Engineer: A lysine on one of the target's helices meets two aspartates of the starting antibody Fv. The target is a DUF1249 domain-containing protein from a Gammaproteobacteria bacterium.

Target sequence: MQSNYQFKLLNFNHLMQLYETNYCMIIRLLREKSMNKKPTSIKFSNHTLHYEPVSESKYTSIFKLYYKYWNDSSCNGEYHIKPHLIFTLYKDAKILDVQSLSQHQKFEDSINNKIKINLSIFKWLKSIISKPYIFQ

Starting design: VH: DVQLKQSGPGLVQPSQSLSITCTVSGFSLTSYSVHWVRQSPGKGLEWLGVIESNGKTYYNAAFISRLTISKDNSKSQVFFKMNSLQANDTGIYYCGRLGDDDYIDYWGQGTSVTVSS VL: DIQMTQTTSSLSASLGDRVTISCRASQDVLMDANWYQQKPDGTVKLLIYYAFVLDSGVPSRFSGSGSGTDYSLTISNLEQEDIATYFCQQGDKYPYTFGGGTKLEIK

Here is the predicted structure of the unmutated complex.
Amino acid sequence: MQSNYQFKLLNFNHLMQLYETNYCMIIRLLREKSMNKKPTSIKFSNHTLHYEPVSESKYTSIFKLYYKYWNDSSCNGEYHIKPHLIFTLYKDAKILDVQSLSQHQKFEDSINNKIKINLSIFKWLKSIISKPYIFQ
Amino acid sequence: DVQLKQSGPGLVQPSQSLSITCTVSGFSLTSYSVHWVRQSPGKGLEWLGVIESNGKTYYNAAFISRLTISKDNSKSQVFFKMNSLQANDTGIYYCGRLGDDDYIDYWGQGTSVTVSS
Amino acid sequence: DIQMTQTTSSLSASLGDRVTISCRASQDVLMDANWYQQKPDGTVKLLIYYAFVLDSGVPSRFSGSGSGTDYSLTISNLEQEDIATYFCQQGDKYPYTFGGGTKLEIK
């Protein structure tokens, strides 16, 4: 019984570390890409990264961050957007929260699932930051 | 399953070149990068460089003038060549596969290299 | 270059002990700290990536923690097979850099 309680506490600490680290990564990304008050995009070879601010207050920033790429299927060319997420930056708590905008994808409220989601966000943000760092 | 097998150990004379072949199995060199790390008594573990899945290379600045990494995707082989070896280049040289991100998830067995006069 | 520092170069402990190995980065590496085990025969294996995620097949007595500049590896219930040298590594920026290693011996 005591070991189960200790496992829950360890999992919660890992989730908090991800929230705080993803906050730091977002702050670095927004600063380095000059993404603040207006929609901004950065072009890569076959896709574009888009920043879309939604709302701004003293203690919170809400925004979308996503890739946009062209799907040139012959009859129905259209842009695809991935991921379908909304981000909330809690400035005084220094954490980043994420929620799904898709009705077909919902986040379970389990700590393990939240860790998996936020680890995926962490990996994605790292890929955005790291690639512009490497010249050549 | 996933394996990286390196060419055998070598005795190298000063000023000579070191060549190591890393033969991989269980994955494609078109999908994964291969990194090189050495271990020496004086400097411990040092990252030397990488050849990425697309063929791009990046080198540690300390070695860029004398290190070349290349590969043959169809033969599943990565080639490591370092020129102008000196005594402080003595150590164990490893190739390793990068996982999804920034860590080496599978390591070769190591190649022991001795540089002596 | 980012420096990774393991201040403890060797540790002696008894079977069943809990040991903690520390690693400090010279700057924030954003949880991009990984841990490797090198056995006496020279074989190297990944244990933990991104500060706390266990690699597949790693026993649960291994755990990792930390963020920012301070990271640690903990081995609970020490076993004979844990005789090895343990290295931390940052993957935030090229060149990747490693700690000096901590050699674990069992009394």

Analyst: That lysine is K126. Binder residues carry H: or L: for the heavy or light chain, target residues have no prefix, and numbering is sequential along each chain. Every structure and outcome here is computed, not measured.

Engineer: The first round makes L:G91->S and L:D92->L in CDR-L3. The glycine grazes K126, and the aspartate forms salt bridges with R28 and K126. Good idea or bad?

Analyst: Bad; predicted binding drops sharply, and no reliable pose emerges. Leucine cannot pair with those positive charges, though serine may share the blame.

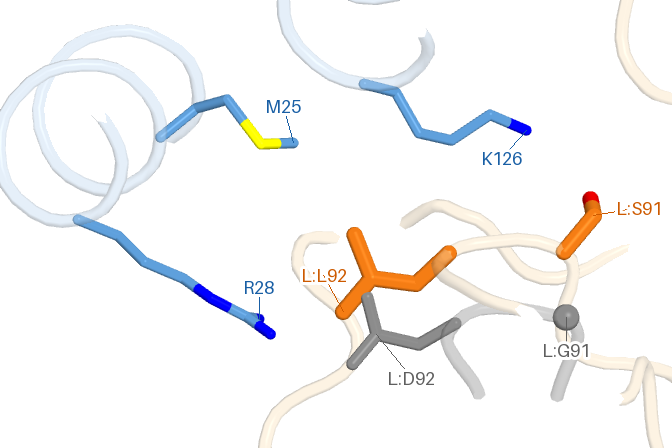
L:G91->S and L:D92->L near M25, R28 and K126, with old side chains gray, new ones orange and target residues blue. The close-ups each come from a single predicted structure, whose polar contacts are dashed; a bond that most other predictions lack is treated as absent in the text.

Engineer: Do H:D102->S, H:Y103->V and L:K93->R impair binding? In CDR-H3, H:D102 brushes K126 and H:Y103 makes no lasting contact, while L:K93 just reaches R28.

Analyst: No, predicted binding improves, and this becomes the working design. Neither new heavy-chain residue steadily touches the target, L:R93 sits near the like-charged R28, and L:L30 loses M25. The contacts don't explain the gain.

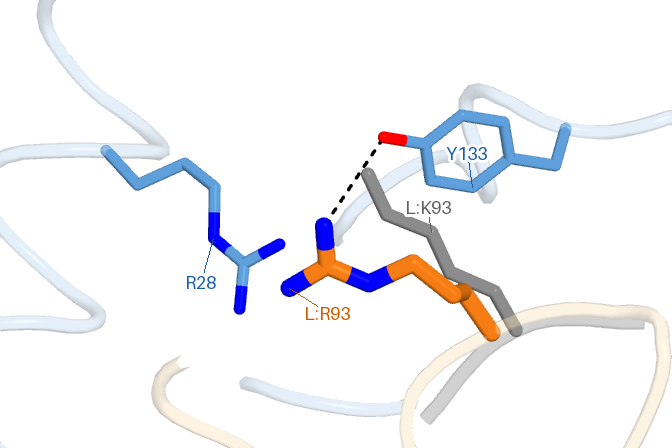
L:K93->R with R28 and Y133.

Engineer: Would H:Y59->P with L:Y50->K make a stronger or weaker candidate? H:Y59, in CDR-H2, has no steady contact; L:Y50, in CDR-L2, rests against F122 and K123.

Analyst: Weaker, the prediction suggests. The lysine keeps only F122, the pose shifts, and L:M31 loses L18 and F122. A positive charge near K123 may be unwelcome, but proline could also disturb its own loop.

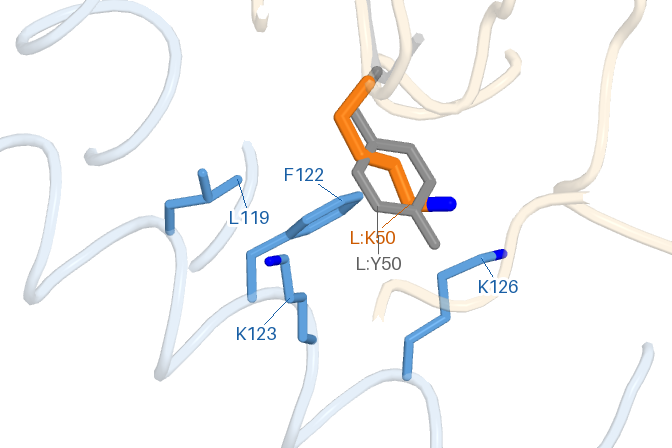
L:Y50->K among L119, F122, K123 and K126.

Engineer: Would you expect L:Y50->F alone, at that same contact with F122 and K123, to loosen the hold?

Analyst: Yes, the modelled hold loosens. The binder repositions, placing the ring against L18, T21, L119 and F122 and gaining backbone hydrogen bonds to K126, but L:L30 loses T21 and L:M31 loses L18 and F122. Tyrosine's hydroxyl may matter for how the loops sit.

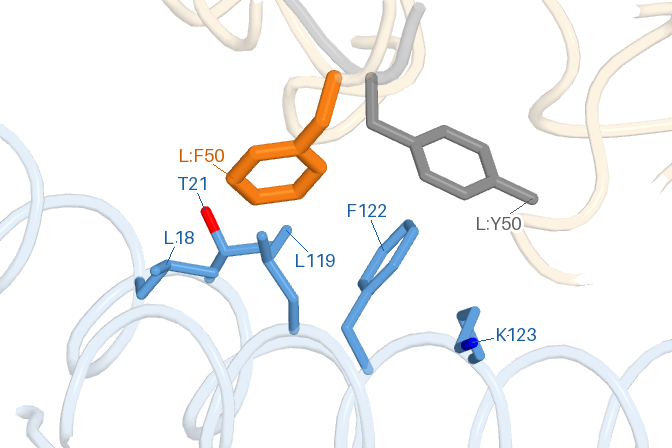
L:Y50->F with L18, T21, L119, F122 and K123.

Engineer: In the working design, L:Y94 of CDR-L3 lies against K131. Does L:Y94->L tighten or loosen the modelled complex?

Analyst: Neither; it is about the same, so tyrosine stays. Leucine makes no steady contact, which suggests this position contributes little.

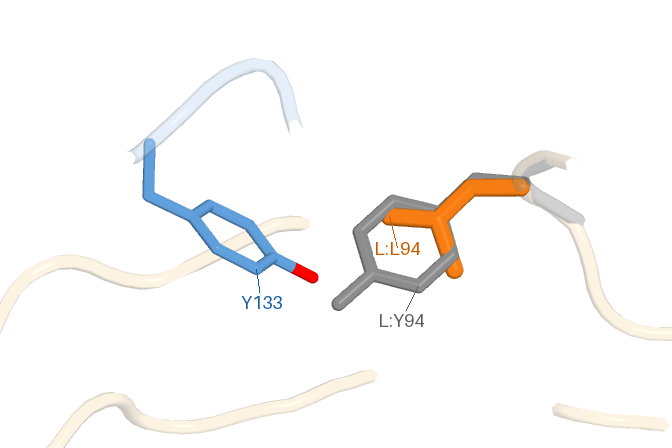
L:Y94->L near Y133, with the old binder laid onto the new pose.

Engineer: H:D101, in CDR-H3, packs against K123 and forms a salt bridge with it. Is H:D101->I harmful or helpful?

Analyst: Neither, by prediction, and aspartate stays. Isoleucine hardly reaches K123 and some light-chain packing goes, but in the shifted pose the backbones of H:D100 and L:G66 hydrogen-bond to K123 and Q17. Those bonds may offset the lost bridge.

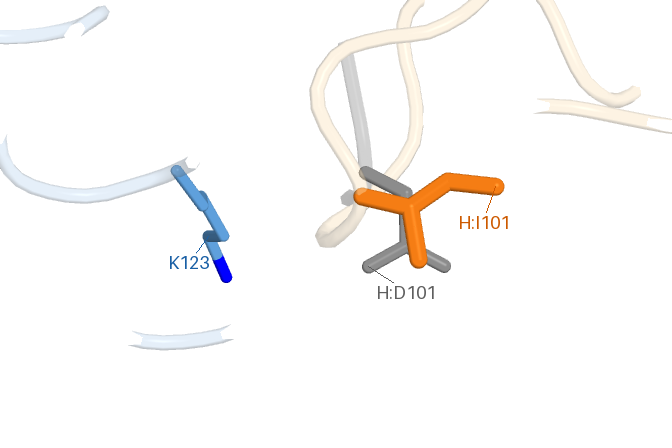
H:D101->I beside K123.

Engineer: L:D32, in CDR-L1, leans on K126 and pairs with its charge. L:D32->K: good idea or bad?

Analyst: Bad; predicted binding falls steeply, with no dependable pose. The change replaces an attraction with a likely repulsion from K126.

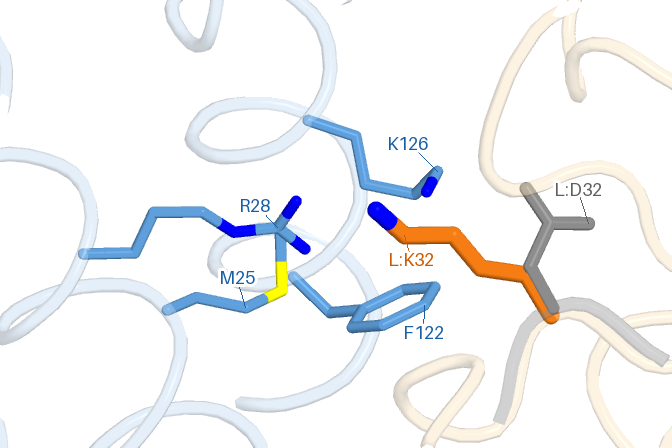
L:D32->K with M25, R28, F122 and K126, the variant laid onto the earlier design's pose.

Engineer: Do L:D92->Y and L:Y96->W impair binding? The aspartate bridges R28 and K126, and L:Y96, also in CDR-L3, hydrogen-bonds to K131.

Analyst: Yes, predicted binding is badly impaired. L:Y92 manages a hydrogen bond to R28, while the tryptophan has no lasting contact. The pose moves, and H:D100 takes over the K123 bridge from H:D101. A neutral hydrogen bond is probably a poor substitute for two salt bridges, though either change could be costly.

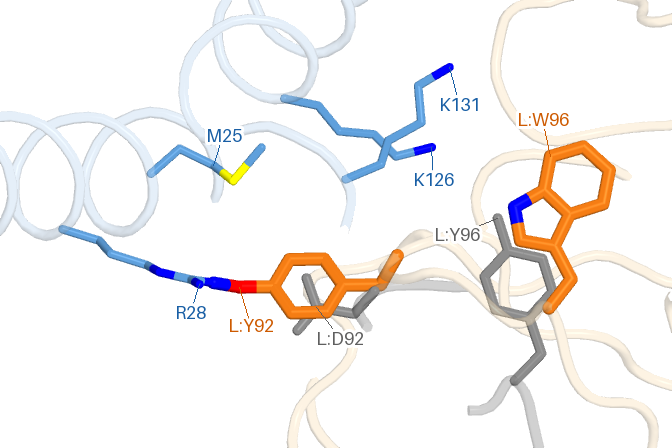
L:D92->Y and L:Y96->W with M25, R28, K126 and K131.

Engineer: Next come H:Y59->V, H:D101->L and L:F52->Y. H:Y59 stays clear of the target, H:D101 bridges K123, and L:F52 in CDR-L2 nestles against H14, L18 and I115. Stronger or weaker?

Analyst: Much weaker, it seems from the model, which finds no convincing pose. Since H:D101 tolerates isoleucine, suspicion falls more on the other two changes. A hydroxyl may fit poorly in that largely hydrophobic patch.

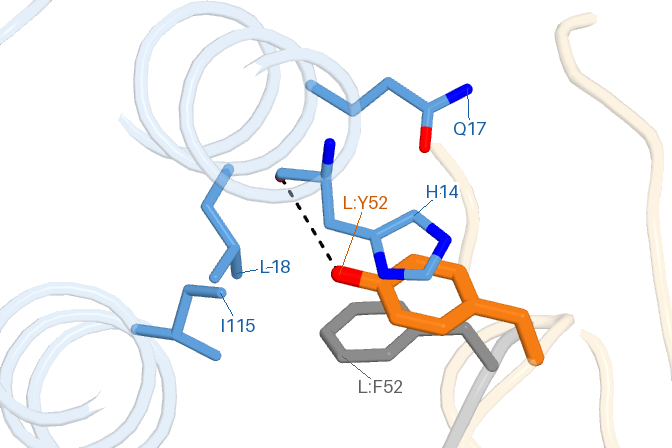
L:F52->Y with H14, Q17, L18 and I115.

Engineer: Would you expect L:M31->S with L:Y49->F to loosen the hold? The CDR-L1 methionine covers Q17, L18, T21 and F122; the framework tyrosine skims K123.

Analyst: No, the predicted hold tightens, and both enter the working design. Serine hydrogen-bonds to Q17, and phenylalanine contacts Q2 and L119. As the binder resettles, the backbones of H:S102 and L:L30 bond to K126 and T21, although some packing is lost. The smaller serine may let the loops sit closer, but the credit belongs to the pair.

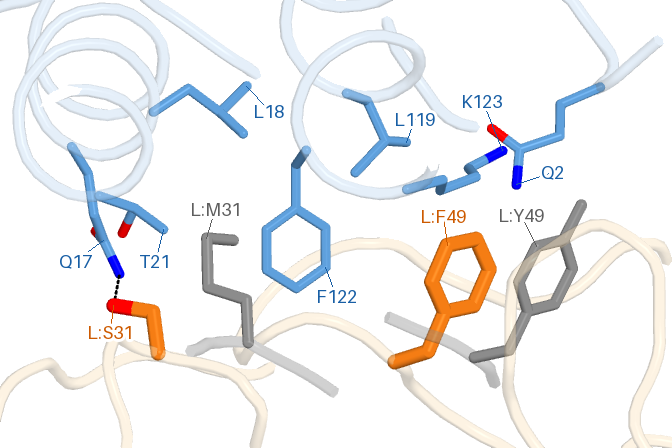
L:M31->S and L:Y49->F with Q2, Q17, L18, T21, L119, F122 and K123.

Engineer: Now L:F49 touches Q2 and L119, and L:F52 touches L10, H14 and Q17. In the model, do L:F49->Y and L:F52->Y tighten or loosen the complex?

Analyst: They loosen it greatly, leaving no trustworthy pose. Earlier designs dock with L:Y49, so the hydroxyl on L:Y52 is the likelier problem, though it is not tested alone.

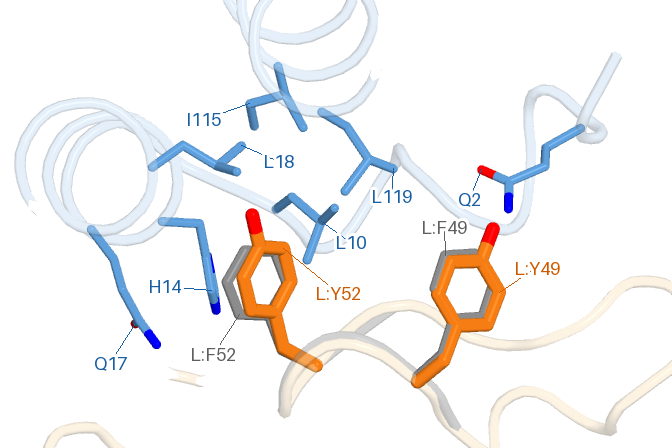
L:F49->Y and L:F52->Y near Q2, L10, H14, L18 and L119, the variant laid onto the earlier design's pose.

Engineer: H:S102 sits against K126 and hydrogen-bonds to it through the backbone. Is H:S102->L harmful or helpful?

Analyst: Helpful, according to the prediction, and it joins the working design. Leucine keeps the backbone bond and spreads across K123, K126 and S127. Lysines have long hydrocarbon stems, which probably give it a good surface to rest on.

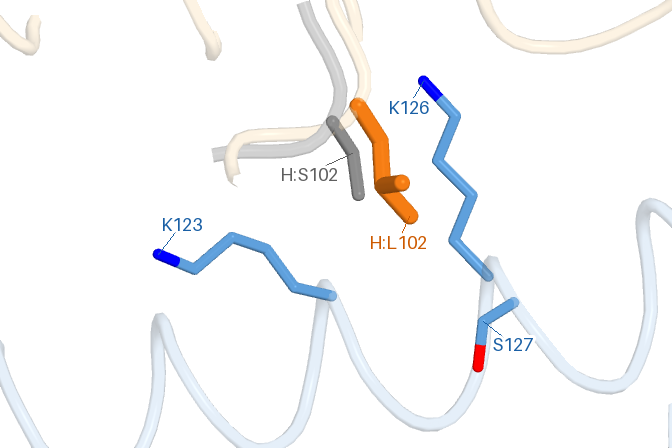
H:S102->L with K123, K126 and S127.

Engineer: L:F52 now contacts L10, H14, Q17 and L18, and L:D92 bridges R28. L:F52->T with L:D92->Y: good idea or bad?

Analyst: Bad; predicted binding plummets, and no credible pose is found. Threonine is probably too small to cover that patch, and tyrosine lacks the charge for R28. Either loss could be responsible.

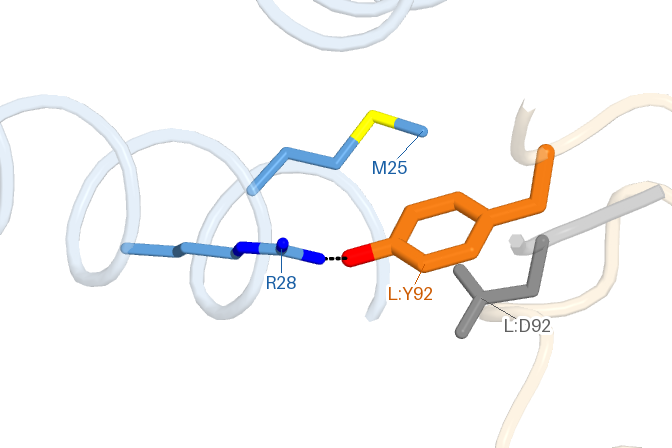
L:D92->Y beside M25 and R28.

Engineer: Do L:D32->T and L:Y50->F impair binding? L:D32 touches F122 and bridges K126. L:Y50 packs against L18, T21, L119 and F122, and hydrogen-bonds to T21 and the Q17 backbone.

Analyst: Yes, predicted binding is impaired. Both new residues keep their packing, but the bridge and both hydrogen bonds vanish. The backbone of L:D92 gains a bond to K126, while those of H:L102 and L:L30 lose their bonds to the target. Packing alone apparently cannot replace these polar links.

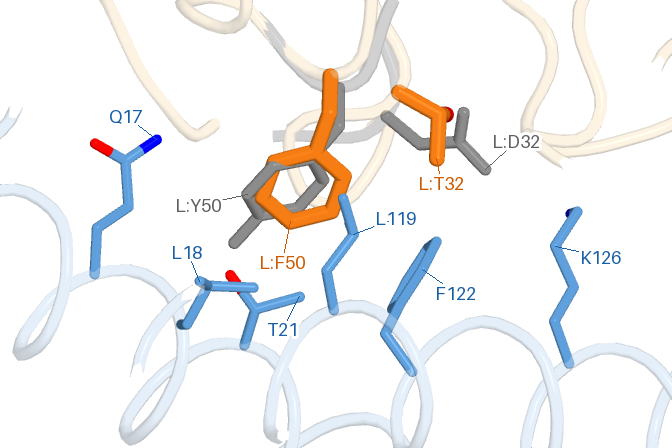
L:D32->T and L:Y50->F with Q17, L18, T21, L119, F122 and K126.

Engineer: Which design comes out best overall?

Analyst: The one carrying H:D102->L, H:Y103->V, L:M31->S, L:Y49->F and L:K93->R. It is predicted to bind far better than the start, with a confidently modelled interface.

Final design: VH: DVQLKQSGPGLVQPSQSLSITCTVSGFSLTSYSVHWVRQSPGKGLEWLGVIESNGKTYYNAAFISRLTISKDNSKSQVFFKMNSLQANDTGIYYCGRLGDDLVIDYWGQGTSVTVSS VL: DIQMTQTTSSLSASLGDRVTISCRASQDVLSDANWYQQKPDGTVKLLIFYAFVLDSGVPSRFSGSGSGTDYSLTISNLEQEDIATYFCQQGDRYPYTFGGGTKLEIK

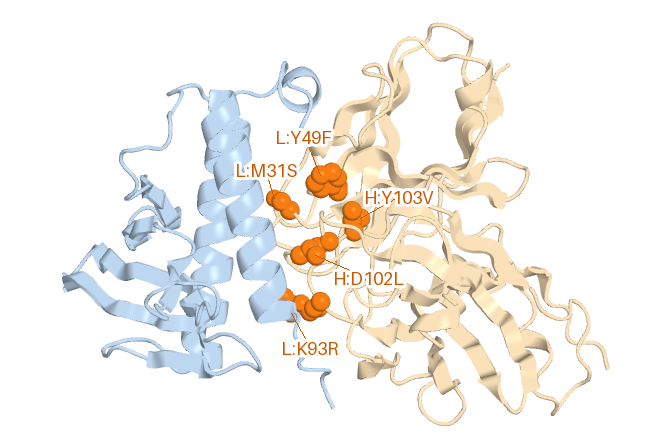
The whole final complex, target pale blue and binder pale orange, with side chains that differ from the start as orange spheres.

Engineer: So what does this target want from a binder?

Analyst: The predictions favor aspartates at L:32 and L:92, facing K126 and R28. They favor tyrosine at L:50, its ring on the hydrophobic patch around F122 and its hydroxyl available to Q17 and T21, and phenylalanine at L:52 against L10, H14 and L18. Leucine suits H:102, lying along K123 and K126, and serine at L:31 works together with phenylalanine at L:49. L:94 and H:101 each tolerate an aliphatic replacement.

The predictions argue against a positive charge at L:32 and against removing the L:Y50 hydroxyl. Every variant replacing L:F52 or L:D92 also fares far worse, though always alongside other changes.